Notebook: an antibody Fv against a MazG-like protein

The target is an NTP pyrophosphohydrolase MazG-like domain-containing protein, from a family of enzymes that cleave nucleoside triphosphates. The site of interest is mostly helical and strongly acidic: Glu26, Glu33, Glu34, Glu37, Glu40, Glu54 and Asp57 crowd the surface, with Asp23 in a nearby loop. Between them lie a few greasy residues, such as Ile25, Leu29, Val32 and Ala39, and some that can carry positive charge, namely His30, Arg43 and Lys64. The chemical problem is to satisfy many carboxylates while still finding enough nonpolar surface to bury.

The binder is an antibody Fv, with heavy chain HC and light chain LC, each numbered sequentially from its first residue. Nothing here comes from the bench: the structures, and every statement about binding, are computer predictions. The modelled placement of the starting design on the target is too uncertain to assign contacts to its side chains. Each mutant carries one edit on the running best, which is replaced only when a mutant is predicted to improve on it.

Target sequence: MNLEELKEKQMAQMKKKDCLPKDQIEVVLHLVEEVGEVAEAIRENQSKEDFENEVADVLWQLNKLAWIRGINLEEVFLRKLKKNEER

Starting design, the first running best: VH: QVQLVQSGAEVKKPGASVKVSCKASGYTFTDFSISWVRQAPGQGIEWMGWIIPIIDLTNYAQKVQGRVTMTTDRSTSTAYMDLRSLRSDDTAVYYCARLGFSFGPKATRDRYKAVWGQGTTVTVSS VL: DVVMTQSPLSLPVTLGQPASISCRSSQSLLDSNGKNYLNWFQQRPGQSPRRLIYKGSNRDSGVPDRFSGSGSGTDFTLKISRVEAEDVGFYYCMQDLHLSFTFGGGTKVEIK

Modelled complex:
């Protein structure tokens, strides 16, 4: 399963729960908070499962933003990967 | 010893403005949003808005949109709420509070992050 | 704006007995990743509010374990397992999922 398929599954689940994101600034602010939770998991030496859940929460917010902005994350990342290779 | 200390009570006439200050200490000021709320005599709590100090992003409640401006001075770790065109129904205790978003790396130790100022009584009467 | 409705408005309680306060939101407060953006605050007479519960069910630091939050989506409950005299005051729910935060109307808890 690729990144686009993961995003599609996430968005389908959110649509079913009637919680599709509406405000990109709101999503970004929550994204920043989830990054903080990852940092906490490291600092507190939390379990592997807790750390993995916090990392997944970061991706969850990124997928919401990508969906609002119409971004194909896989394409964008591969394009960036190629750009960095040429540097 | 995280603290929010507010400026003193104000008595104003209708049509005037008031600017309440909120001095933060004991934490990294730019790591947290600051909300302003108010509580009219005998009433519940009403959210007025928040500001994110690191980027000066604001969001205001619709009821006060157009009459309120929230700012910060990062060099003094102070938040300000300026409410204009005062009316008698603006009479309330105004609180600043560390509510909403947090961005700092000390999230666990700061889970009791909802810190409130002592309140500032603003009385609007003719 | 999300409307937050609390019940009851007034809650007379007997010391040592349980108490329960309901909060209902006009929109789901459940983030799509399973987090409920619902907070509970206590305001003792003459004092600033303090937070008891955040993210639906997490007790804030220093809050006694007789306080618990439960519920999900649009329906939330604050419970006090055994009411003490110091629990007198007002209790408010608040949502912070969306950019415009909103409070419930409050519940007055008093000893009968």
């Amino acid at each position: 399963m690729n990144l686009e398929e993961l995003k599609e599954k996430q968005m389908a689940q959110m649509k079913k729960k009637d919680c599709l994101p509406k405000d990109q600034i709101e999503v970004v602010l929550h994204l920043v908070e989830e990054v903080g939770e990852v940092a906490e998991a490291i600092r507190e030496n939390q379990s592997k499962e807790d750390f993995e859940n916090e990392v997944a929460d970061v991706l969850w917010q990124l997928n919401k933003l990508a969906w609002i902005r119409g971004i194909n994350l896989e394409e964008v990342f591969l394009r960036k990967l190629k750009k960095n290779e040429e540097r | 010893q995280v603290q929010l200390v507010q400026s003193g009570a104000e008595v104003k006439k209708p049509g005037a403005s008031v600017k309440v200050s909120c001095k933060a200490s004991g934490y990294t000021f730019t790591d947290f949003s600051i909300s302003w709320v108010r509580q009219a005599p005998g009433q519940g709590i009403e959210w007025m808005g928040w500001i994110i100090p690191i980027i000066d992003l604001t969001n205001y409640a619709q009821k006060v949109q157009g009459r309120v401006t929230m700012t910060t001075d990062r060099s003094t770790s102070t938040a300000y709420m300026d409410l204009r065109s005062l009316r008698s129904d603006d009479t309330a205790v105004y609180y600043c509070a560390r509510l909403g978003f947090s961005f700092g790396p000390k999230a666990t130790r700061d889970r009791y992050k909802a810190v409130w100022g002592q309140g500032t009584t603003v009385t609007v009467s003719s | 704006d999300v409307v937050m409705t609390q019940s009851p408005l007034s809650l007379p309680v007997t010391l040592g007995q349980p108490a329960s306060i309901s909060c209902r939101s006009s929109q789901s407060l459940l983030d799509s990743n399973g987090k409920n953006y619902l907070n509970w605050f206590q305001q003792r007479p003459g004092q600033s509010p303090r937070r008891l519960i955040y993210k639906g069910s997490n007790r804030d630091s220093g809050v006694p374990d007789r306080f618990s939050g439960s519920g999900s989506g649009t329906d939330f409950t604050l419970k006090i397992s055994r009411v003490e005299a110091e629990d007198v005051g007002f209790y408010y729910c608040m949502q912070d999922l969306h950019l415009s935060f909103t409070f419930g109307g409050g519940t007055k808890v008093e000893i009968k």

The first mutant is LC Y37K, in CDR-L1. Tyr37 offers a ring and a hydroxyl, but its contacts in the running best cannot be read reliably. The mutant is inferior by the score, so Tyr37 stays. Lys37 has no dependable contact either. A likely reason is that lysine has neither the ring nor the hydroxyl of tyrosine, and its positive charge does not make up for them, even near so many acids.

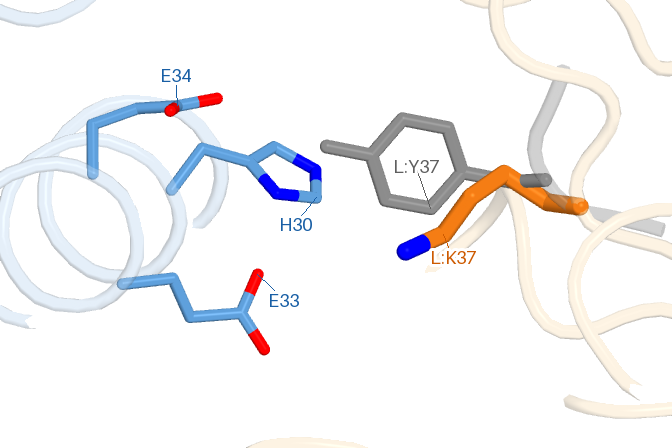
Close-up of LC Y37K, with the old side chain in gray, the new one in orange, and target residues His30, Glu33 and Glu34 in blue. Here and below, any dashes link polar atoms that lie close in one sampled model; some don't hold up in repeat predictions, and the text doesn't count them.

Next comes LC L97F, in CDR-L3, which trades a branched aliphatic side chain for a larger aromatic one. Leu97 has no contact that can be trusted in the running best. Predicted affinity is about level, and the edit is not carried forward. In the model, Phe97 packs against target His30, and its backbone hydrogen-bonds to the same residue. The new packing seems to add little, perhaps because a leucine is already nonpolar enough here.

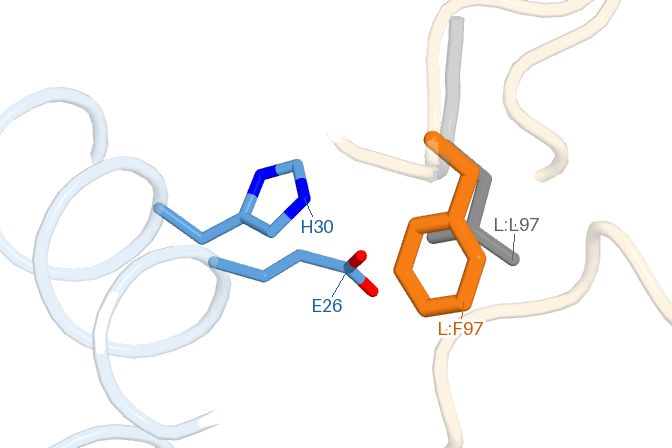
Close-up of LC L97F, with target residues Glu26 and His30.

The following mutant is LC N33Y, back in CDR-L1. Asn33 is small and polar, and its role at the interface is unresolved at this stage. Predicted binding is weaker with tyrosine, and the running best stands. The contacts of Tyr33 are equally unclear, so the model does not explain the loss; the much greater bulk of tyrosine is one possible cause.

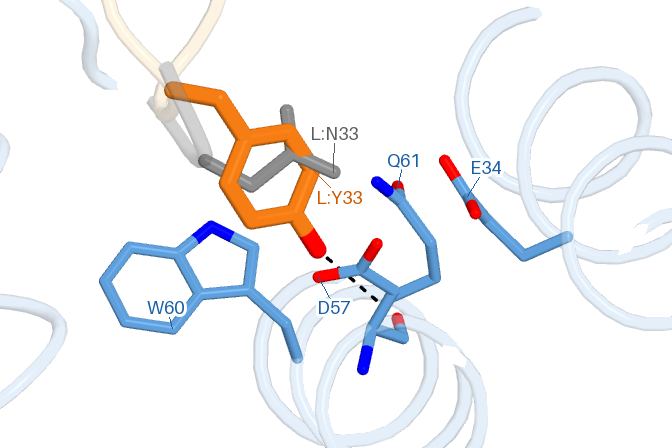
Close-up of LC N33Y, with target residues Glu34, Asp57, Trp60 and Gln61.

LC Y37W returns to position 37, this time keeping an aromatic ring but giving up the hydroxyl. As before, the contacts of Tyr37 are not settled. This mutant too is predicted to bind more weakly, and it is set aside. Trp37 has no reliable contact. Since an aromatic ring alone does not hold the score, the hydroxyl of tyrosine may matter, though the larger size of tryptophan could also be at fault.

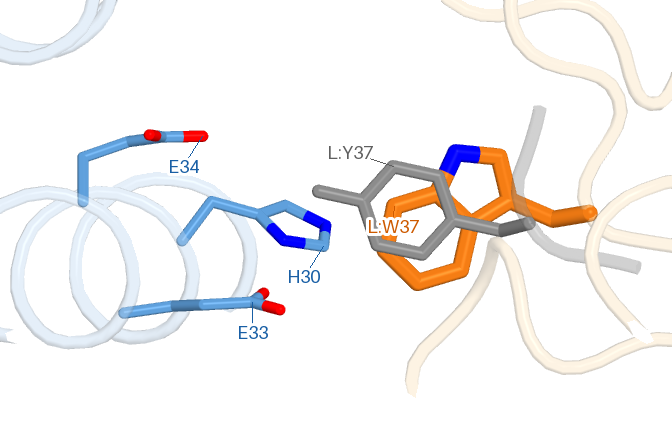
Close-up of LC Y37W, with target residues His30, Glu33 and Glu34.

Attention moves to the heavy chain with HC T108S, in CDR-H3. Thr108 has no contact that can be assigned with confidence. By the score, the mutant and the running best are practically equal, and Thr108 remains. Ser108 shows nothing firmer. The edit removes only a methyl group and keeps the hydroxyl, so a small effect is unsurprising.

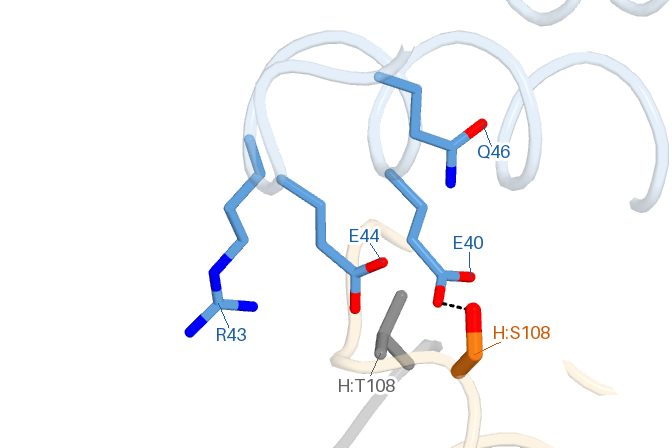
Close-up of HC T108S, with target residues Glu40, Arg43, Glu44 and Gln46.

HC F101K is a more drastic edit in the same loop, replacing a large nonpolar ring with a flexible positive chain. What Phe101 touches in the running best is uncertain. The predicted affinity barely moves, so the phenylalanine is kept. Lys101 has no trustworthy contact. Charge attraction to the acidic surface may offset the lost nonpolar surface, but the contacts cannot confirm it.

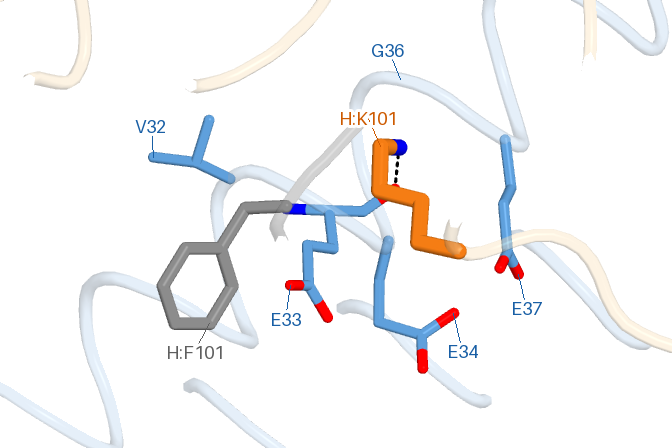
Close-up of HC F101K, with the old binder laid onto the new pose and target residues Val32, Glu33, Glu34, Gly36 and Glu37.

LC L97K tests a positive charge at position 97 of CDR-L3, where the contacts of Leu97 are still undefined. The mutant is predicted to weaken binding and is dropped. Lys97 gains no contact that can be relied on. Replacing a nonpolar side chain with a charged one probably costs something here, and no acidic partner is seen to repay it.

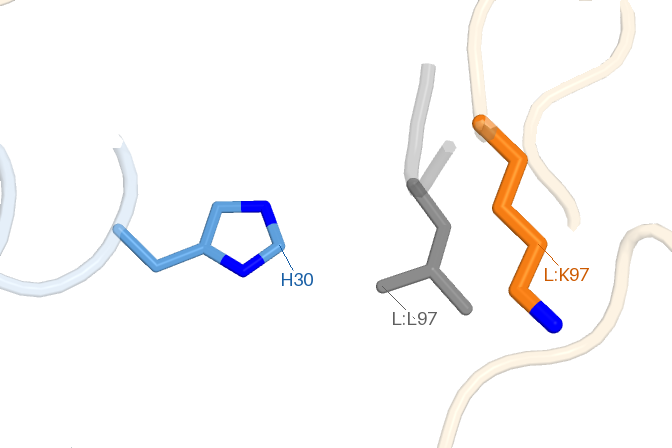
Close-up of LC L97K, with target residue His30.

LC L99I, two residues further along CDR-L3, swaps one aliphatic side chain for its isomer. Leu99 has no clearly placed partner in the running best. Predicted binding is neither stronger nor weaker to any meaningful degree, and Leu99 stays. Ile99 is no better defined. The two side chains match in size and polarity, which probably accounts for the flat result.

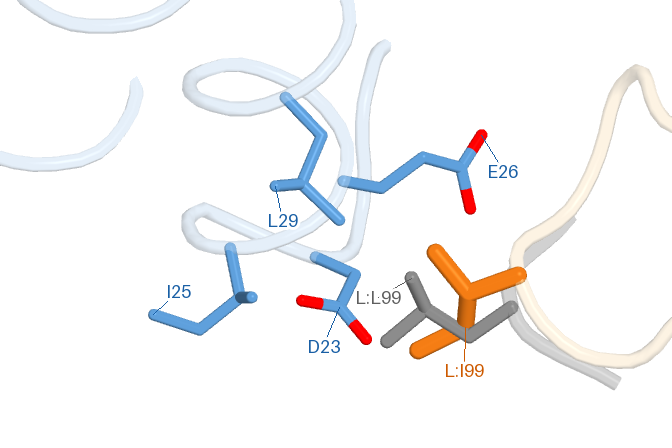
Close-up of LC L99I, with target residues Asp23, Ile25, Glu26 and Leu29.

With LC L97A, position 97 is cut back to a methyl group. The contacts of Leu97 in the running best are as uncertain as before. The score hardly changes, and the edit is not adopted. Ala97 has no secure contact. The result suggests that the bulk of the leucine contributes little in this background, whereas the charge of lysine at the same place is less welcome.

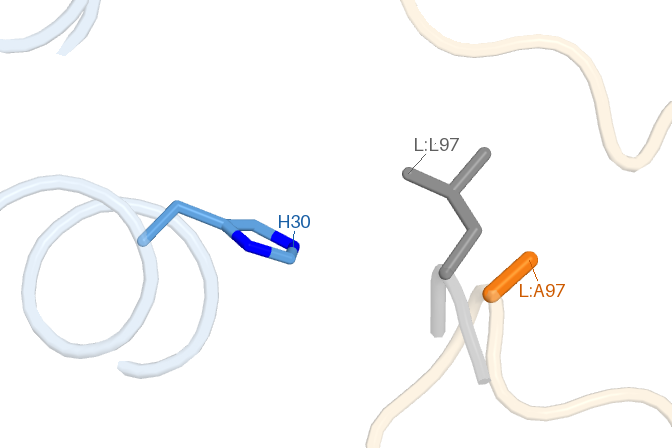
Close-up of LC L97A, with target residue His30.

LC L30M alters CDR-L1 by exchanging leucine for the more flexible methionine. Leu30 has no target contact that can be stated with confidence. The mutant scores about the same as the running best, which is retained. Met30 makes no lasting contact with the target, and both side chains are nonpolar and similar in size, so there is little to shift the prediction.

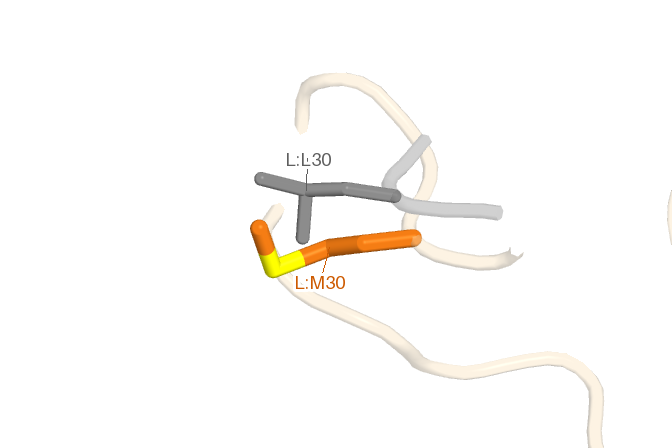
Close-up of LC L30M, with no target residue close enough to be drawn.

LC Y37N places a short polar amide where Tyr37 sits, again starting from contacts that are not resolved. Once more the mutant is inferior by the score, and the tyrosine is kept. Asn37 has no dependable contact. Lysine, tryptophan and asparagine each lack the tyrosine's combination of ring and hydroxyl, and that shared lack is the simplest reading of all three losses.

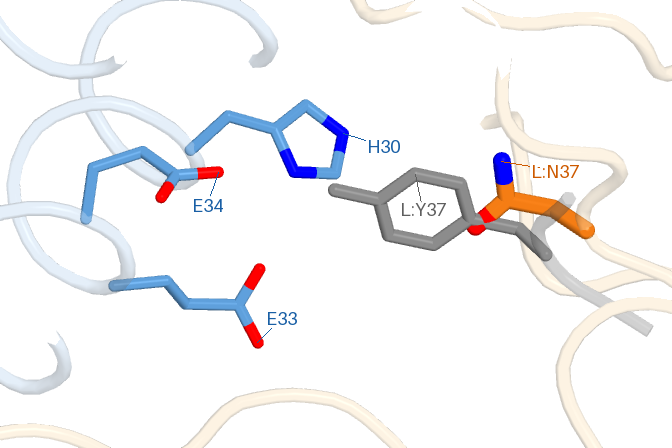
Close-up of LC Y37N, with target residues His30, Glu33 and Glu34.

LC D96N removes a negative charge from CDR-L3 while nearly preserving the shape of the side chain. Asp96 has no reliably modelled contact. Predicted affinity is essentially unchanged, and Asp96 remains. Asn96 does not hold on to any target residue, so this position probably lies too far from the acidic surface for its charge to count for much.

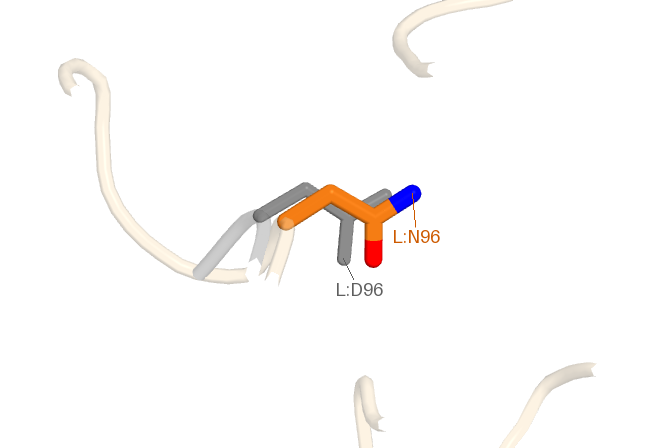
Close-up of LC D96N, with no target residue close enough to be drawn.

LC D31Y replaces an acidic residue in CDR-L1 with a large aromatic one. The contacts of Asp31 are uncertain in the running best. The mutant is superior by the score, a plain gain, and becomes the new running best. Tyr31 packs against target His30 and Gln61 and hydrogen-bonds to Gln61 and Lys64. Losing a negative charge near an acidic surface and gaining a ring with a hydroxyl may both help; this single edit cannot separate them.

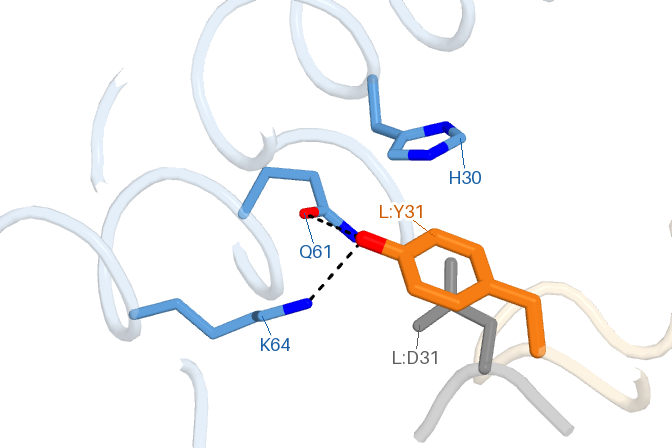
Close-up of LC D31Y, with target residues His30, Gln61 and Lys64.

On this new background, HC Y112R puts a positive charge into CDR-H3. Tyr112 has no lasting contact with the target in the running best. The predicted strength of binding stays about where it was, so the edit is left out. Arg112 does form salt bridges with target Glu40 and Glu44. Attractive as they look, they bring no net predicted gain, and the contacts do not show what offsets them.

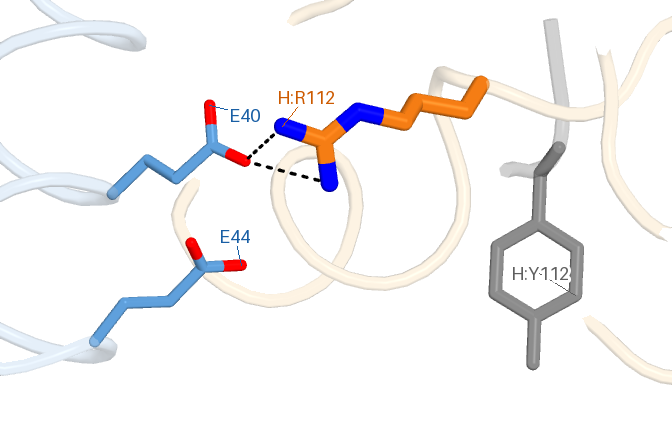
Close-up of HC Y112R, with the old binder laid onto the new pose and target residues Glu40 and Glu44.

LC L97F is tried again, now beside Tyr31. In the running best, the backbone of Leu97 hydrogen-bonds to target His30. This time the mutant is predicted to bind far more weakly, and Leu97 stays. Phe97 has no contact that can be trusted. The same edit was neutral before Tyr31 arrived, so the background matters; perhaps the bulkier ring is harder to accommodate now that Tyr31 also packs against His30.

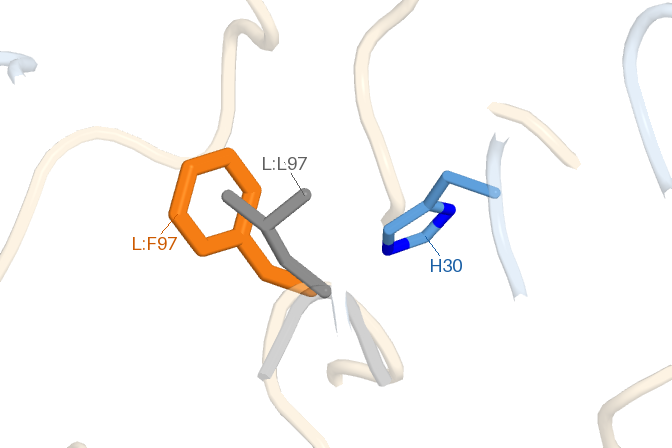
Close-up of LC L97F in the background containing Tyr31, with target residue His30.

HC S102Y enlarges a small polar residue in CDR-H3. Ser102 makes only marginal contact with target Val32. The mutant is predicted to strengthen binding by a large margin and becomes the running best. Yet Tyr102 itself still only grazes Val32. The new contacts are elsewhere in the loop: HC Ala107 packs against target Ala39 and Arg43, and the side chain of HC Arg111 hydrogen-bonds to the backbone of Gly36. The benefit therefore looks indirect, perhaps because the larger residue favors a better loop arrangement.

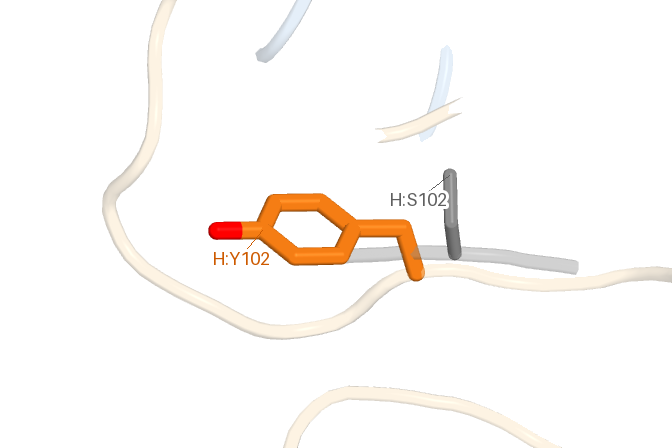
Close-up of HC S102Y, with no target residue close enough to be drawn.

HC Y112R is then repeated on this background, where Tyr112 now hydrogen-bonds to target Glu37. Predicted affinity decreases sharply, and Tyr112 is retained. Arg112 forms a salt bridge with Glu37, and HC Ala107 now packs against Glu40. However, Ala107 loses its packing on Arg43, while HC Arg111 loses both its hydrogen bond to the Gly36 backbone and its packing on Glu40. The new charge pair probably does not repay the disruption around it.

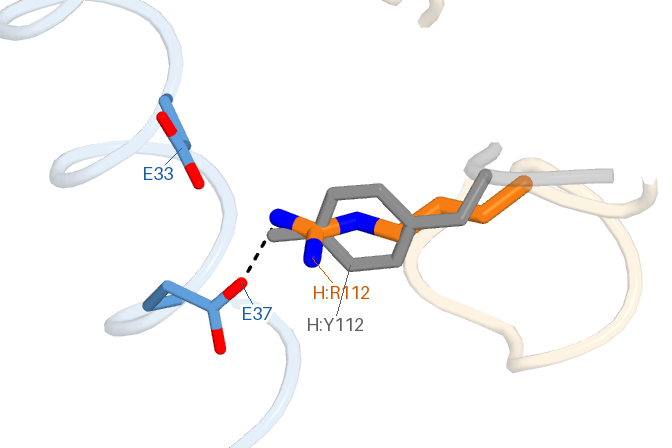
Close-up of HC Y112R in the background containing Tyr102, with target residues Glu33 and Glu37.

That is the last mutant. The overall best design carries two edits, LC D31Y and HC S102Y, and its predicted binding is far stronger than that of the starting design. The modelled interface merits moderate confidence.

Final design: VH: QVQLVQSGAEVKKPGASVKVSCKASGYTFTDFSISWVRQAPGQGIEWMGWIIPIIDLTNYAQKVQGRVTMTTDRSTSTAYMDLRSLRSDDTAVYYCARLGFYFGPKATRDRYKAVWGQGTTVTVSS VL: DVVMTQSPLSLPVTLGQPASISCRSSQSLLYSNGKNYLNWFQQRPGQSPRRLIYKGSNRDSGVPDRFSGSGSGTDFTLKISRVEAEDVGFYYCMQDLHLSFTFGGGTKVEIK

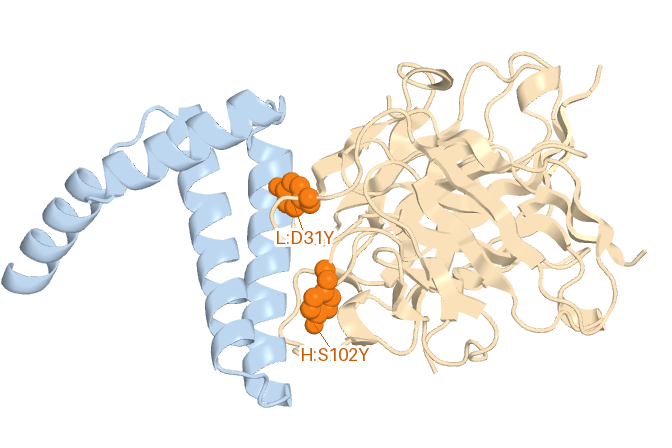
The whole final complex, with the target in pale blue, the binder in pale orange, and the side chains that differ from the start as orange spheres.

Taken together, the predictions favor a binder that meets this acidic site with a few well-placed positive charges, a nonpolar patch and tyrosines. In the final model, HC Arg109 and Arg111 and LC Lys35 and Lys55 form salt bridges with glutamates, while HC Trp50, Ile52, Phe101 and Phe103 pack around Leu29, with Phe103 also reaching Val32. Most of these residues are never varied, so their importance is inferred from contacts alone; F101K, the exception, was neutral in the uncertain starting background.

The clearest lesson is at LC position 37, where tyrosine outscores lysine, tryptophan and asparagine; in the final model it packs against His30 and Glu33 and hydrogen-bonds to Glu33. LC position 31 favors tyrosine over aspartate, and HC position 102 favors tyrosine over serine, apparently through its effect on the rest of the loop. LC position 33 favors a small polar asparagine over tyrosine, so aromatic residues are not welcome everywhere. At LC position 97, leucine is a sound choice: alanine is tolerated in the starting background, lysine is not, and phenylalanine becomes costly once Tyr31 is present.

What to avoid is adding positive charge merely because the target is acidic. Lysine at LC 37 or 97 is predicted to hurt, and arginine at HC 112 goes from neutral to strongly unfavorable once the surrounding loop has good contacts. The predictions favor protecting such a network, and retesting an edit whenever its background changes.